Designing a small helical binder for a DUF4399 domain

How can a small helical protein hold a surface where greasy and charged side chains lie close together? This site on a DUF4399 domain-containing protein from Alphaproteobacteria mixes leucine, isoleucine, valine and proline with arginine and glutamate. Covering the nonpolar groups releases water, but burying a charge without a partner is costly.

Target sequence: MISRSAALILFLVTICPPGWSTARAEDHEAHAVPADVGAEAAAHLLVNPPLAGPLSRGLVIVAFRTENLKIVPIYGEAALQVTPRIGHLHVTVDDGPWHWLHASVEPIVIQGLPVGPHRILLELADANHKILDAQTVSFEIWAPR

Starting binder, 63 residues: QRVISDEDWEEFKALARRRYDAYAEAENDEKARYYAQVLKYLDEADEEDRDEIAEVWLRAFSQ

Computed backbone of the complex, before any changes:
Amino acid sequence: MISRSAALILFLVTICPPGWSTARAEDHEAHAVPADVGAEAAAHLLVNPPLAGPLSRGLVIVAFRTENLKIVPIYGEAALQVTPRIGHLHVTVDDGPWHWLHASVEPIVIQGLPVGPHRILLELADANHKILDAQTVSFEIWAPR
Amino acid sequence: QRVISDEDWEEFKALARRRYDAYAEAENDEKARYYAQVLKYLDEADEEDRDEIAEVWLRAFSQ
Repeated sequence: MISRSAALILFLVTICPPGWSTARAEDHEAHAVPADVGAEAAAHLLVNPPLAGPLSRGLVIVAFRTENLKIVPIYGEAALQVTPRIGHLHVTVDDGPWHWLHASVEPIVIQGLPVGPHRILLELADANHKILDAQTVSFEIWAPR
Repeated sequence: QRVISDEDWEEFKALARRRYDAYAEAENDEKARYYAQVLKYLDEADEEDRDEIAEVWLRAFSQ
């Protein structure tokens, strides 16, 4: 079993300093990357149901992961040349004006939803905002937070 | 799954605070707001939810 201490150590190591130093390979996006690298495999978004405990108390926490795409906060047509492919999420609550970009591996967190049924649309986008995959998460709020 | 100890929970909250501080110092308003909400929730989280919450963030950060 992986100890809690080892997991906490990994957690501490993954903090990025200001200036984003872990994207070293991406600093070469001005150089041509073979076009067929970016088209080799379809990107996929995999989304978990909201955490049940927090949801029962009105807090929506949704974990996700991606295949064949790395989530980073780097945008624009030139960033399409980066390999492996990079992108982000577009998040929309209840088909309404609550919409934002989520460009990190951290789970989606939403508070303040009223009692009743809700939907969250998660769209996986490339660096230039082209939608590559999408998942809808449906749930119900019983106790607003 | 095991219930996270009080000491490990406090260390997890401290790490989230360090992330908040780093993003606030870098003037990354979106990330700073994200972690401000996370910190508020972690302070108020029911003890029964701690393992589930911590596991989600730890898994995300290990990637």

All structures here are computed, and every change in binding is a model's estimate, with nothing measured. Each design mutates the template, the best binder so far, and is compared with it. Mutated residues are always the binder's, and the partners they touch are the target's.

Problem: What does F12T/A22W/D49T do? In helix 1, Phe12 grazes the target's Leu8 and Ala22 has no steady partner. Asp49, in helix 3, lies against Gly53, Pro54 and Arg57, forming a salt bridge with the arginine.

Solution: The design ranks lower, and the model cannot place it reliably. Threonine cannot keep the salt bridge, a plausible cost, though the other mutations may contribute.

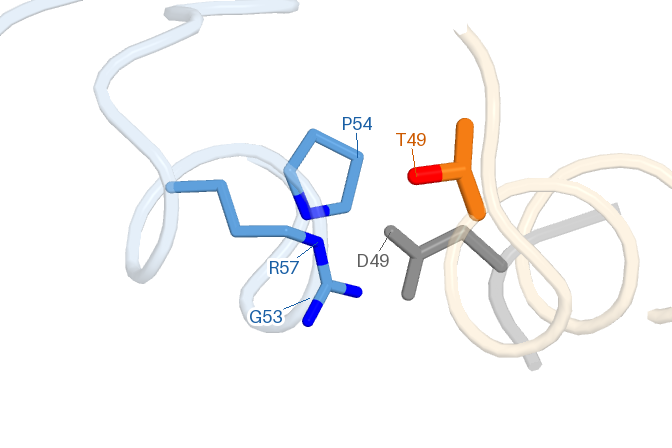
D49T overlaid on the template's pose near Gly53, Pro54 and Arg57, with the old side chain gray, the new one orange and target residues blue. These views use one predicted model apiece and draw its polar contacts as dashes; only those that persist from model to model count as bonds in the text.

Problem: How does A26K/I53A/A60H fare? Ala26, in helix 1, makes no lasting contact. In helix 3, Ile53 covers the target's Pro54 and Ile61, and Ala60 brushes Val105 and Glu106.

Solution: By the model, it is less likely to bind, and its position is uncertain. Lost nonpolar cover at 53 or crowding at 60 could be responsible.

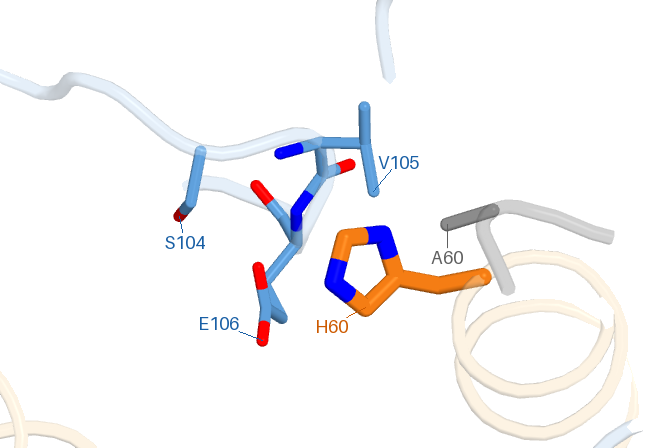
A60H overlaid on the template's pose beside the target's Ser104, Val105 and Glu106.

Problem: Val56, in helix 3, rests on the target's Leu51 and Pro107. What follows from V56A?

Solution: This design ranks far higher and becomes the template. Ala56 keeps the Leu51 contact. The binder's Glu52 gains a hydrogen bond to the Gly53 backbone, its Trp57 gains one to Glu106, and its Gln63 meets Arg65. Alanine favors helices, and its small size probably lets this one settle closer.

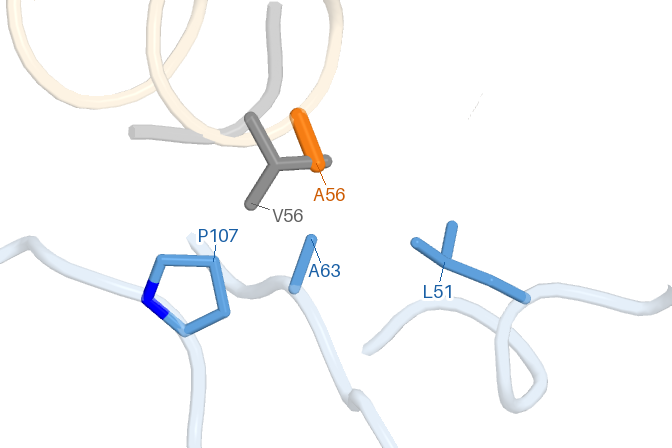
V56A with the target's Leu51, Ala63 and Pro107.

Problem: What about Y41T/E52K? Tyr41, in helix 2, contacts the target's Leu59, Ile61, Val109 and Gln111 and hydrogen-bonds to the backbone of Ile110 and Gln111. Glu52, in helix 3, lies on Leu51 and bonds to the backbone of Ala52 and Gly53.

Solution: The design ranks lower. The binder shifts, Thr41 retains only Leu59, and Lys52 hardly reaches Leu51. Reduced nonpolar cover may matter, as may lysine's inability to accept hydrogen bonds from backbone amides.

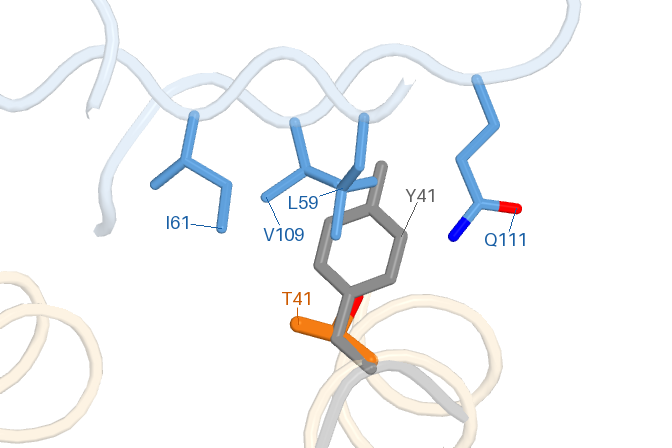
Y41T near the target's Leu59, Ile61, Val109 and Gln111, with the template overlaid on the new pose.

Problem: Loop residue Asn28 has no regular partner, Asp49 pairs with the target's Arg57, and Ala60 sits against Val105. What is the effect of N28S/D49N/A60L?

Solution: Binding becomes far less likely in the model, which finds no dependable arrangement. Asparagine lacks aspartate's charge and leucine needs more room than alanine, so either could be at fault.

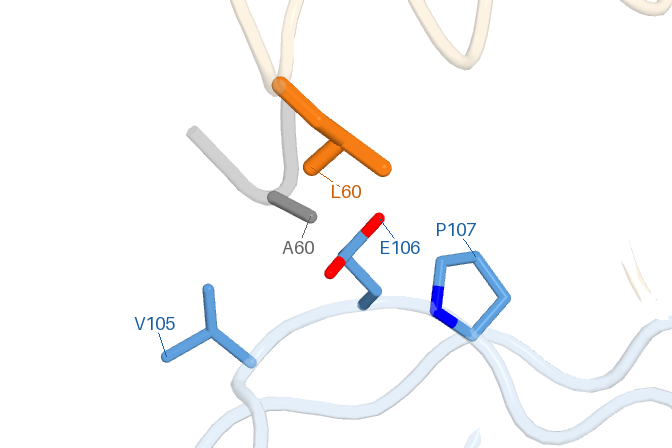
A60L overlaid on the template's pose by the target's Val105, Glu106 and Pro107.

Problem: How does Y34H/Q37E/A60W compare? In helix 2, Tyr34 touches the target's His102, Glu106 and Val109 and hydrogen-bonds to the Pro107 backbone, while Gln37 bonds through its backbone to Gln111. Ala60 touches Val105.

Solution: It ranks far lower, with no trustworthy pose. Histidine may fall short of tyrosine's partners and tryptophan may not fit, but their effects cannot be separated from that of the added charge.

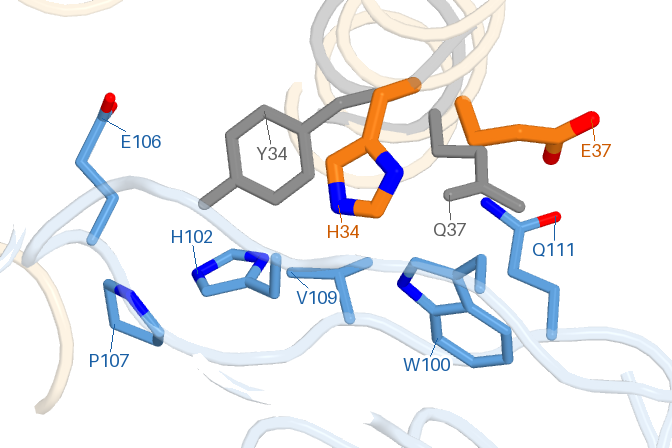
Y34H and Q37E overlaid on the template's pose among the target's Trp100, His102, Glu106, Pro107, Val109 and Gln111.

Problem: Ala60 meets the target's Val105 from late in helix 3. What does A60P do alone?

Solution: The ranking falls steeply, and the model cannot settle on a complex. Proline lacks the amide hydrogen that a helix uses, so it probably distorts this stretch.

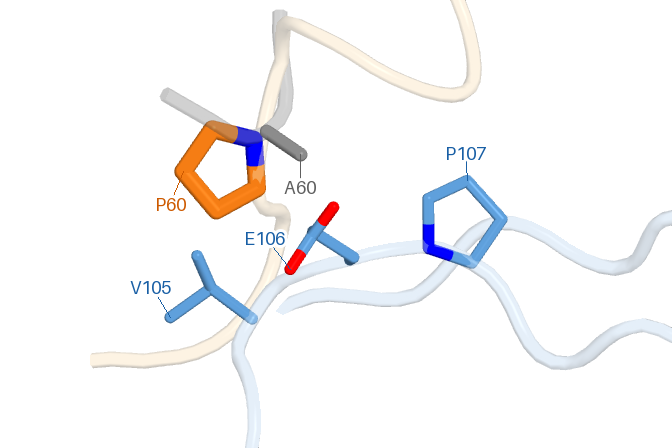
A60P overlaid on the template's pose next to the target's Val105, Glu106 and Pro107.

Problem: Loop residue Asp46 forms a salt bridge with the target's Arg57, and Phe61, in helix 3, lies over Val105 and Glu106. Where does D46L/F61V rank?

Solution: It ranks far lower. Leu46 touches Arg57 without pairing with its charge, Val61 meets Phe11 instead of the earlier partners, and the binder's Ala60 leaves Val105. Both ends of helix 3 seem to lose support.

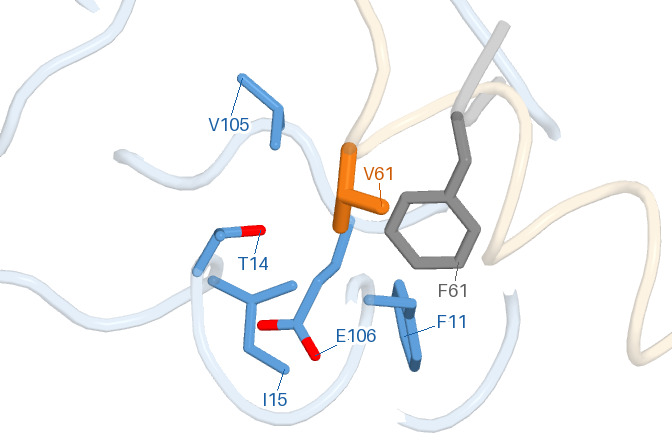
F61V with the target's Phe11, Thr14, Ile15, Val105 and Glu106.

Problem: What results from E44K/D49P? Glu44, in helix 2, hydrogen-bonds through its backbone to the target's Arg145, and Asp49 pairs with Arg57.

Solution: The model finds this design far less likely to bind and gives it no reliable placement. Both mutations remove acids near target arginines, and proline may also alter the start of helix 3.

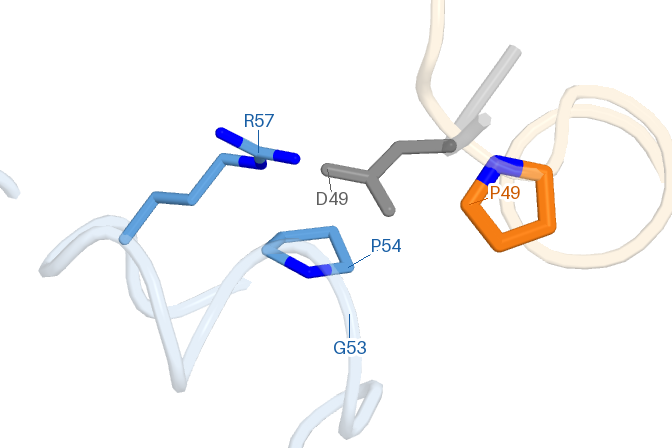
D49P beside the target's Gly53, Pro54 and Arg57.

Problem: Tyr23, in helix 1, touches the target's Ile15, and Glu44 bonds to Arg145. Trp57 spans Ile61, Glu106, Pro107 and Val109, hydrogen-bonding to the glutamate. How does Y23F/E44L/W57Y do?

Solution: A far lower rank results. Phe23 only skims Cys16 and Leu44 only skims Gln111. Tyr57 keeps Glu106 and Pro107 but loses the hydrogen bond, Ile61 and Val109, suggesting that the smaller ring covers this patch poorly.

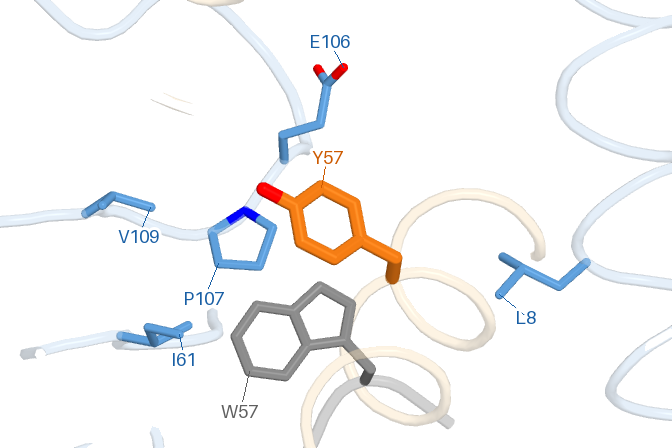
W57Y with the target's Leu8, Ile61, Glu106, Pro107 and Val109.

Problem: What does Y23I/Q37Y/D49L bring? Tyr23 contacts the target's Ile15, Gln37 bonds to Gln111, and Asp49 pairs with Arg57.

Solution: The design ranks far lower. In a shifted pose, Ile23 has no steady partner and Tyr37 leans on Gln111. Leu49 still touches Gly53, Pro54 and Arg57 but forms no salt bridge, hinting that shape alone is insufficient there.

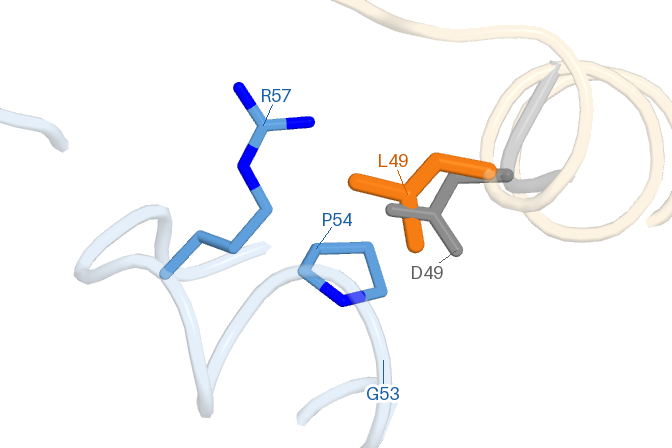
D49L near the target's Gly53, Pro54 and Arg57, with the template overlaid on the new pose.

Problem: Ala16, in helix 1, has no steady contact with the target. What does A16I do?

Solution: It ranks higher and is the new template. Ile16 has no steady partner either, and as the pose moves, the binder's Ala56 leaves Leu51 and its Gln63 leaves Arg65. The contacts do not explain the gain; better packing within the binder is one possibility.

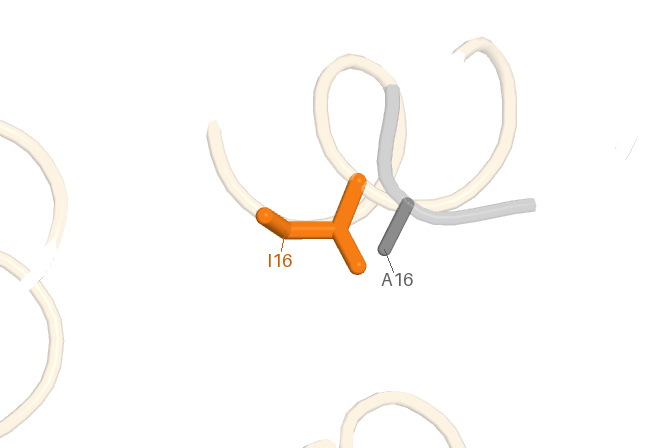
A16I, with no target residue near enough to draw.

Problem: Asp49 lies against the target's Gly53 and Pro54 and pairs with Arg57. What happens with D49E?

Solution: The rank is about the same, so the template stays. Although the binder shifts, Glu49 keeps Gly53, Pro54 and the salt bridge. Charge appears to matter more here than exact length.

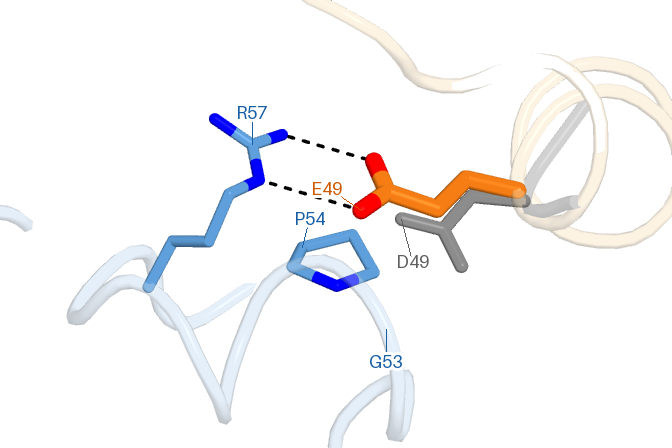
D49E by the target's Gly53, Pro54 and Arg57, with the template overlaid on the new pose.

Problem: Lys31, in helix 2, hydrogen-bonds to the backbone of the target's Ala103, and Ile53 touches Pro54. How does K31M/I53V fare?

Solution: By the model, it is more likely to bind, and both mutations carry forward. Met31 rests on Ser104, while Val53 lightly touches Leu51, Pro54 and Ile61. The pose changes, and the binder's Glu30 gains a hydrogen bond to Tyr75. An uncharged chain at 31 or less bulk at 53 may ease the fit.

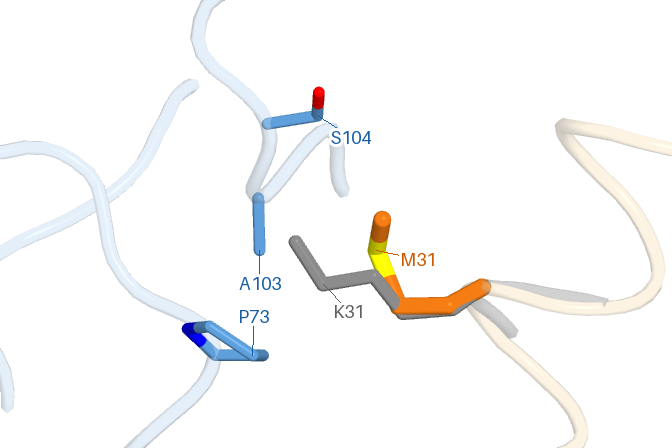
K31M near the target's Pro73, Ala103 and Ser104, with the template overlaid on the new pose.

Problem: What about Y41I/F61L/Q63R? Tyr41 now covers the target's Leu59 and Ile61, and Phe61 touches Glu106. The terminal Gln63 contacts Arg65 and bonds to the Phe64 backbone.

Solution: This design ranks higher and replaces the template. Ile41 meets Leu59, Val109 and Gln111, Leu61 keeps Glu106, and Arg63 grazes Arg65 and Val105. Aliphatic chains apparently suffice at 41 and 61, though no single mutation can be credited.

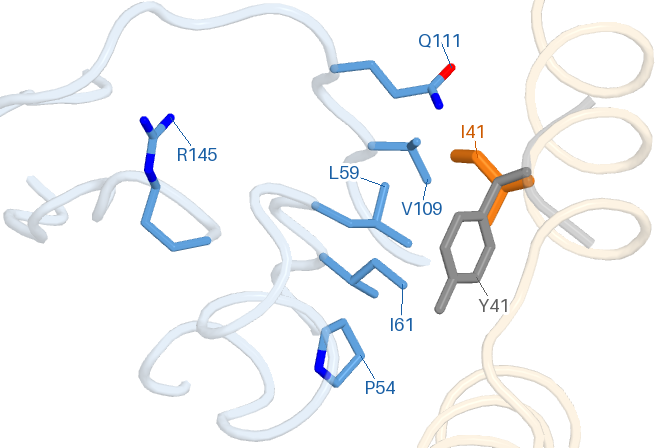
Y41I among the target's Pro54, Leu59, Ile61, Val109, Gln111 and Arg145.

Problem: Tyr34 lies on the target's His102 and Glu106 and bonds to the Pro107 backbone. What does Y34H do by itself?

Solution: The model makes binding far less likely. His34 holds no steady contact, the binder moves, and its Gln37 loses Val109. Tyrosine's longer reach and hydroxyl probably anchor helix 2.

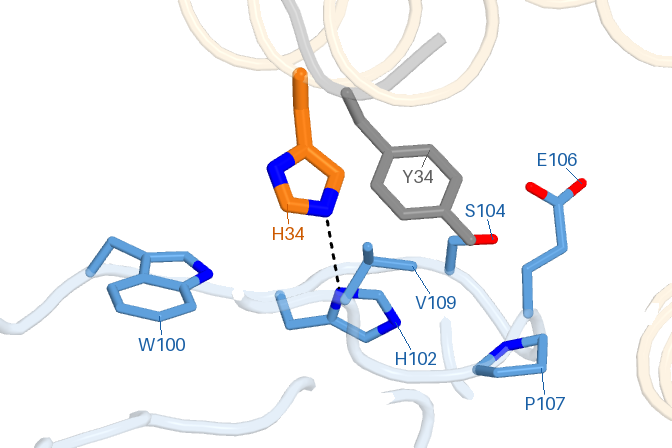
Y34H with the target's Trp100, His102, Ser104, Glu106, Pro107 and Val109.

Problem: Leu39 and Leu42, in helix 2, have no steady target partners, while Glu48, in helix 3, forms a salt bridge with the target's Arg57. How does L39V/L42V/E48R compare?

Solution: It ranks higher and becomes the template. Neither valine gains a steady contact, and Arg48 puts a like charge near Arg57. The pose shifts, and the binder's Tyr34 leaves His102. These contacts do not account for the improvement.

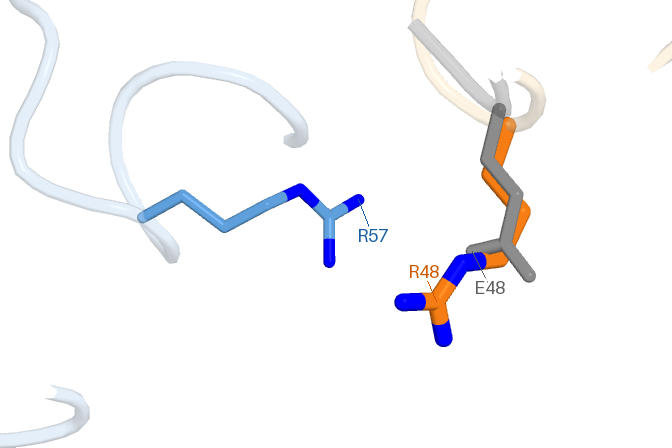
E48R beside the target's Arg57.

Problem: What follows from D46F/A56D/A60S? Asp46 pairs with the target's Arg57, Ala56 lightly touches Leu51 and Pro107, and Ala60 brushes Val105, Glu106 and Pro107.

Solution: The design ranks far lower and cannot be placed with confidence. Losing a salt bridge and pushing a charge toward nonpolar residues are both plausible causes.

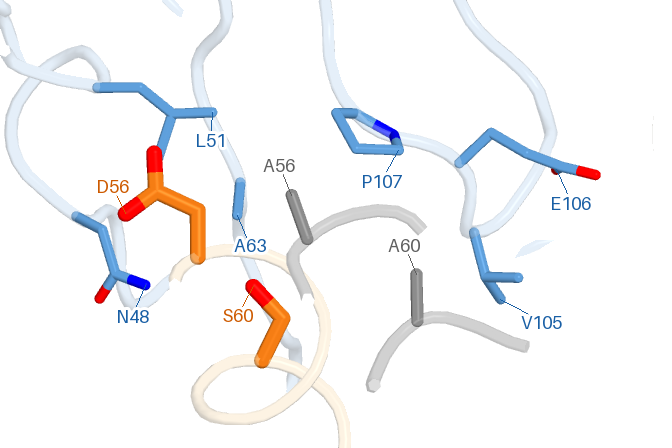
A60S and A56D overlaid on the template's pose near the target's Asn48, Leu51, Ala63, Val105, Glu106 and Pro107.

The best design overall carries A16I/K31M/L39V/Y41I/L42V/E48R/I53V/V56A/F61L/Q63R. It ranks far higher than the starting binder, and its interface is predicted with confidence.

Final sequence: QRVISDEDWEEFKALIRRRYDAYAEAENDEMARYYAQVVKIVDEADERDRDEVAEAWLRALSR

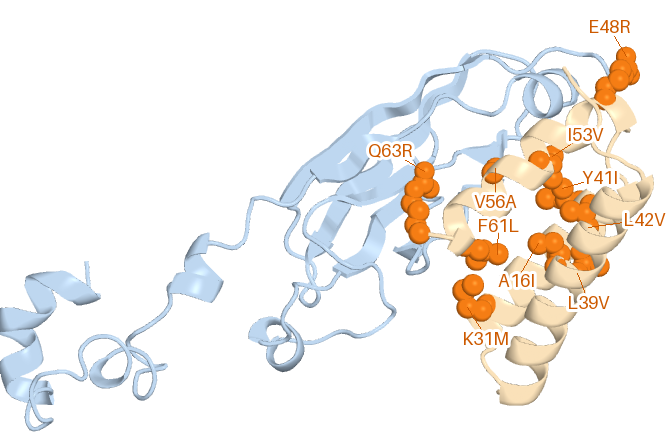
The final complex, with the target pale blue, the binder pale orange and side chains that differ from the start as orange spheres.

The predictions favor a binder that covers the target's Pro107 and Val109 with aromatic side chains: tyrosine at 34, bonded to the Pro107 backbone, and tryptophan at 57, which also reaches Ile61. They favor alanine at 56 and accept isoleucine at 41 and leucine at 61. Around this core, the binder's Asp46 and Asp49 pair with the target's Arg57, and glutamate serves about equally at 49. The binder's Glu52 bonds to the backbone of Ala52 and Gly53, while its Arg19 and Tyr35 engage Glu106.

The clearest things to avoid, by the model, are histidine at 34 and proline at 60. Evidence from combined mutations also argues against other replacements for Ala60, removing the acids at 46 or 49, shrinking Trp57, or placing aspartate at 56.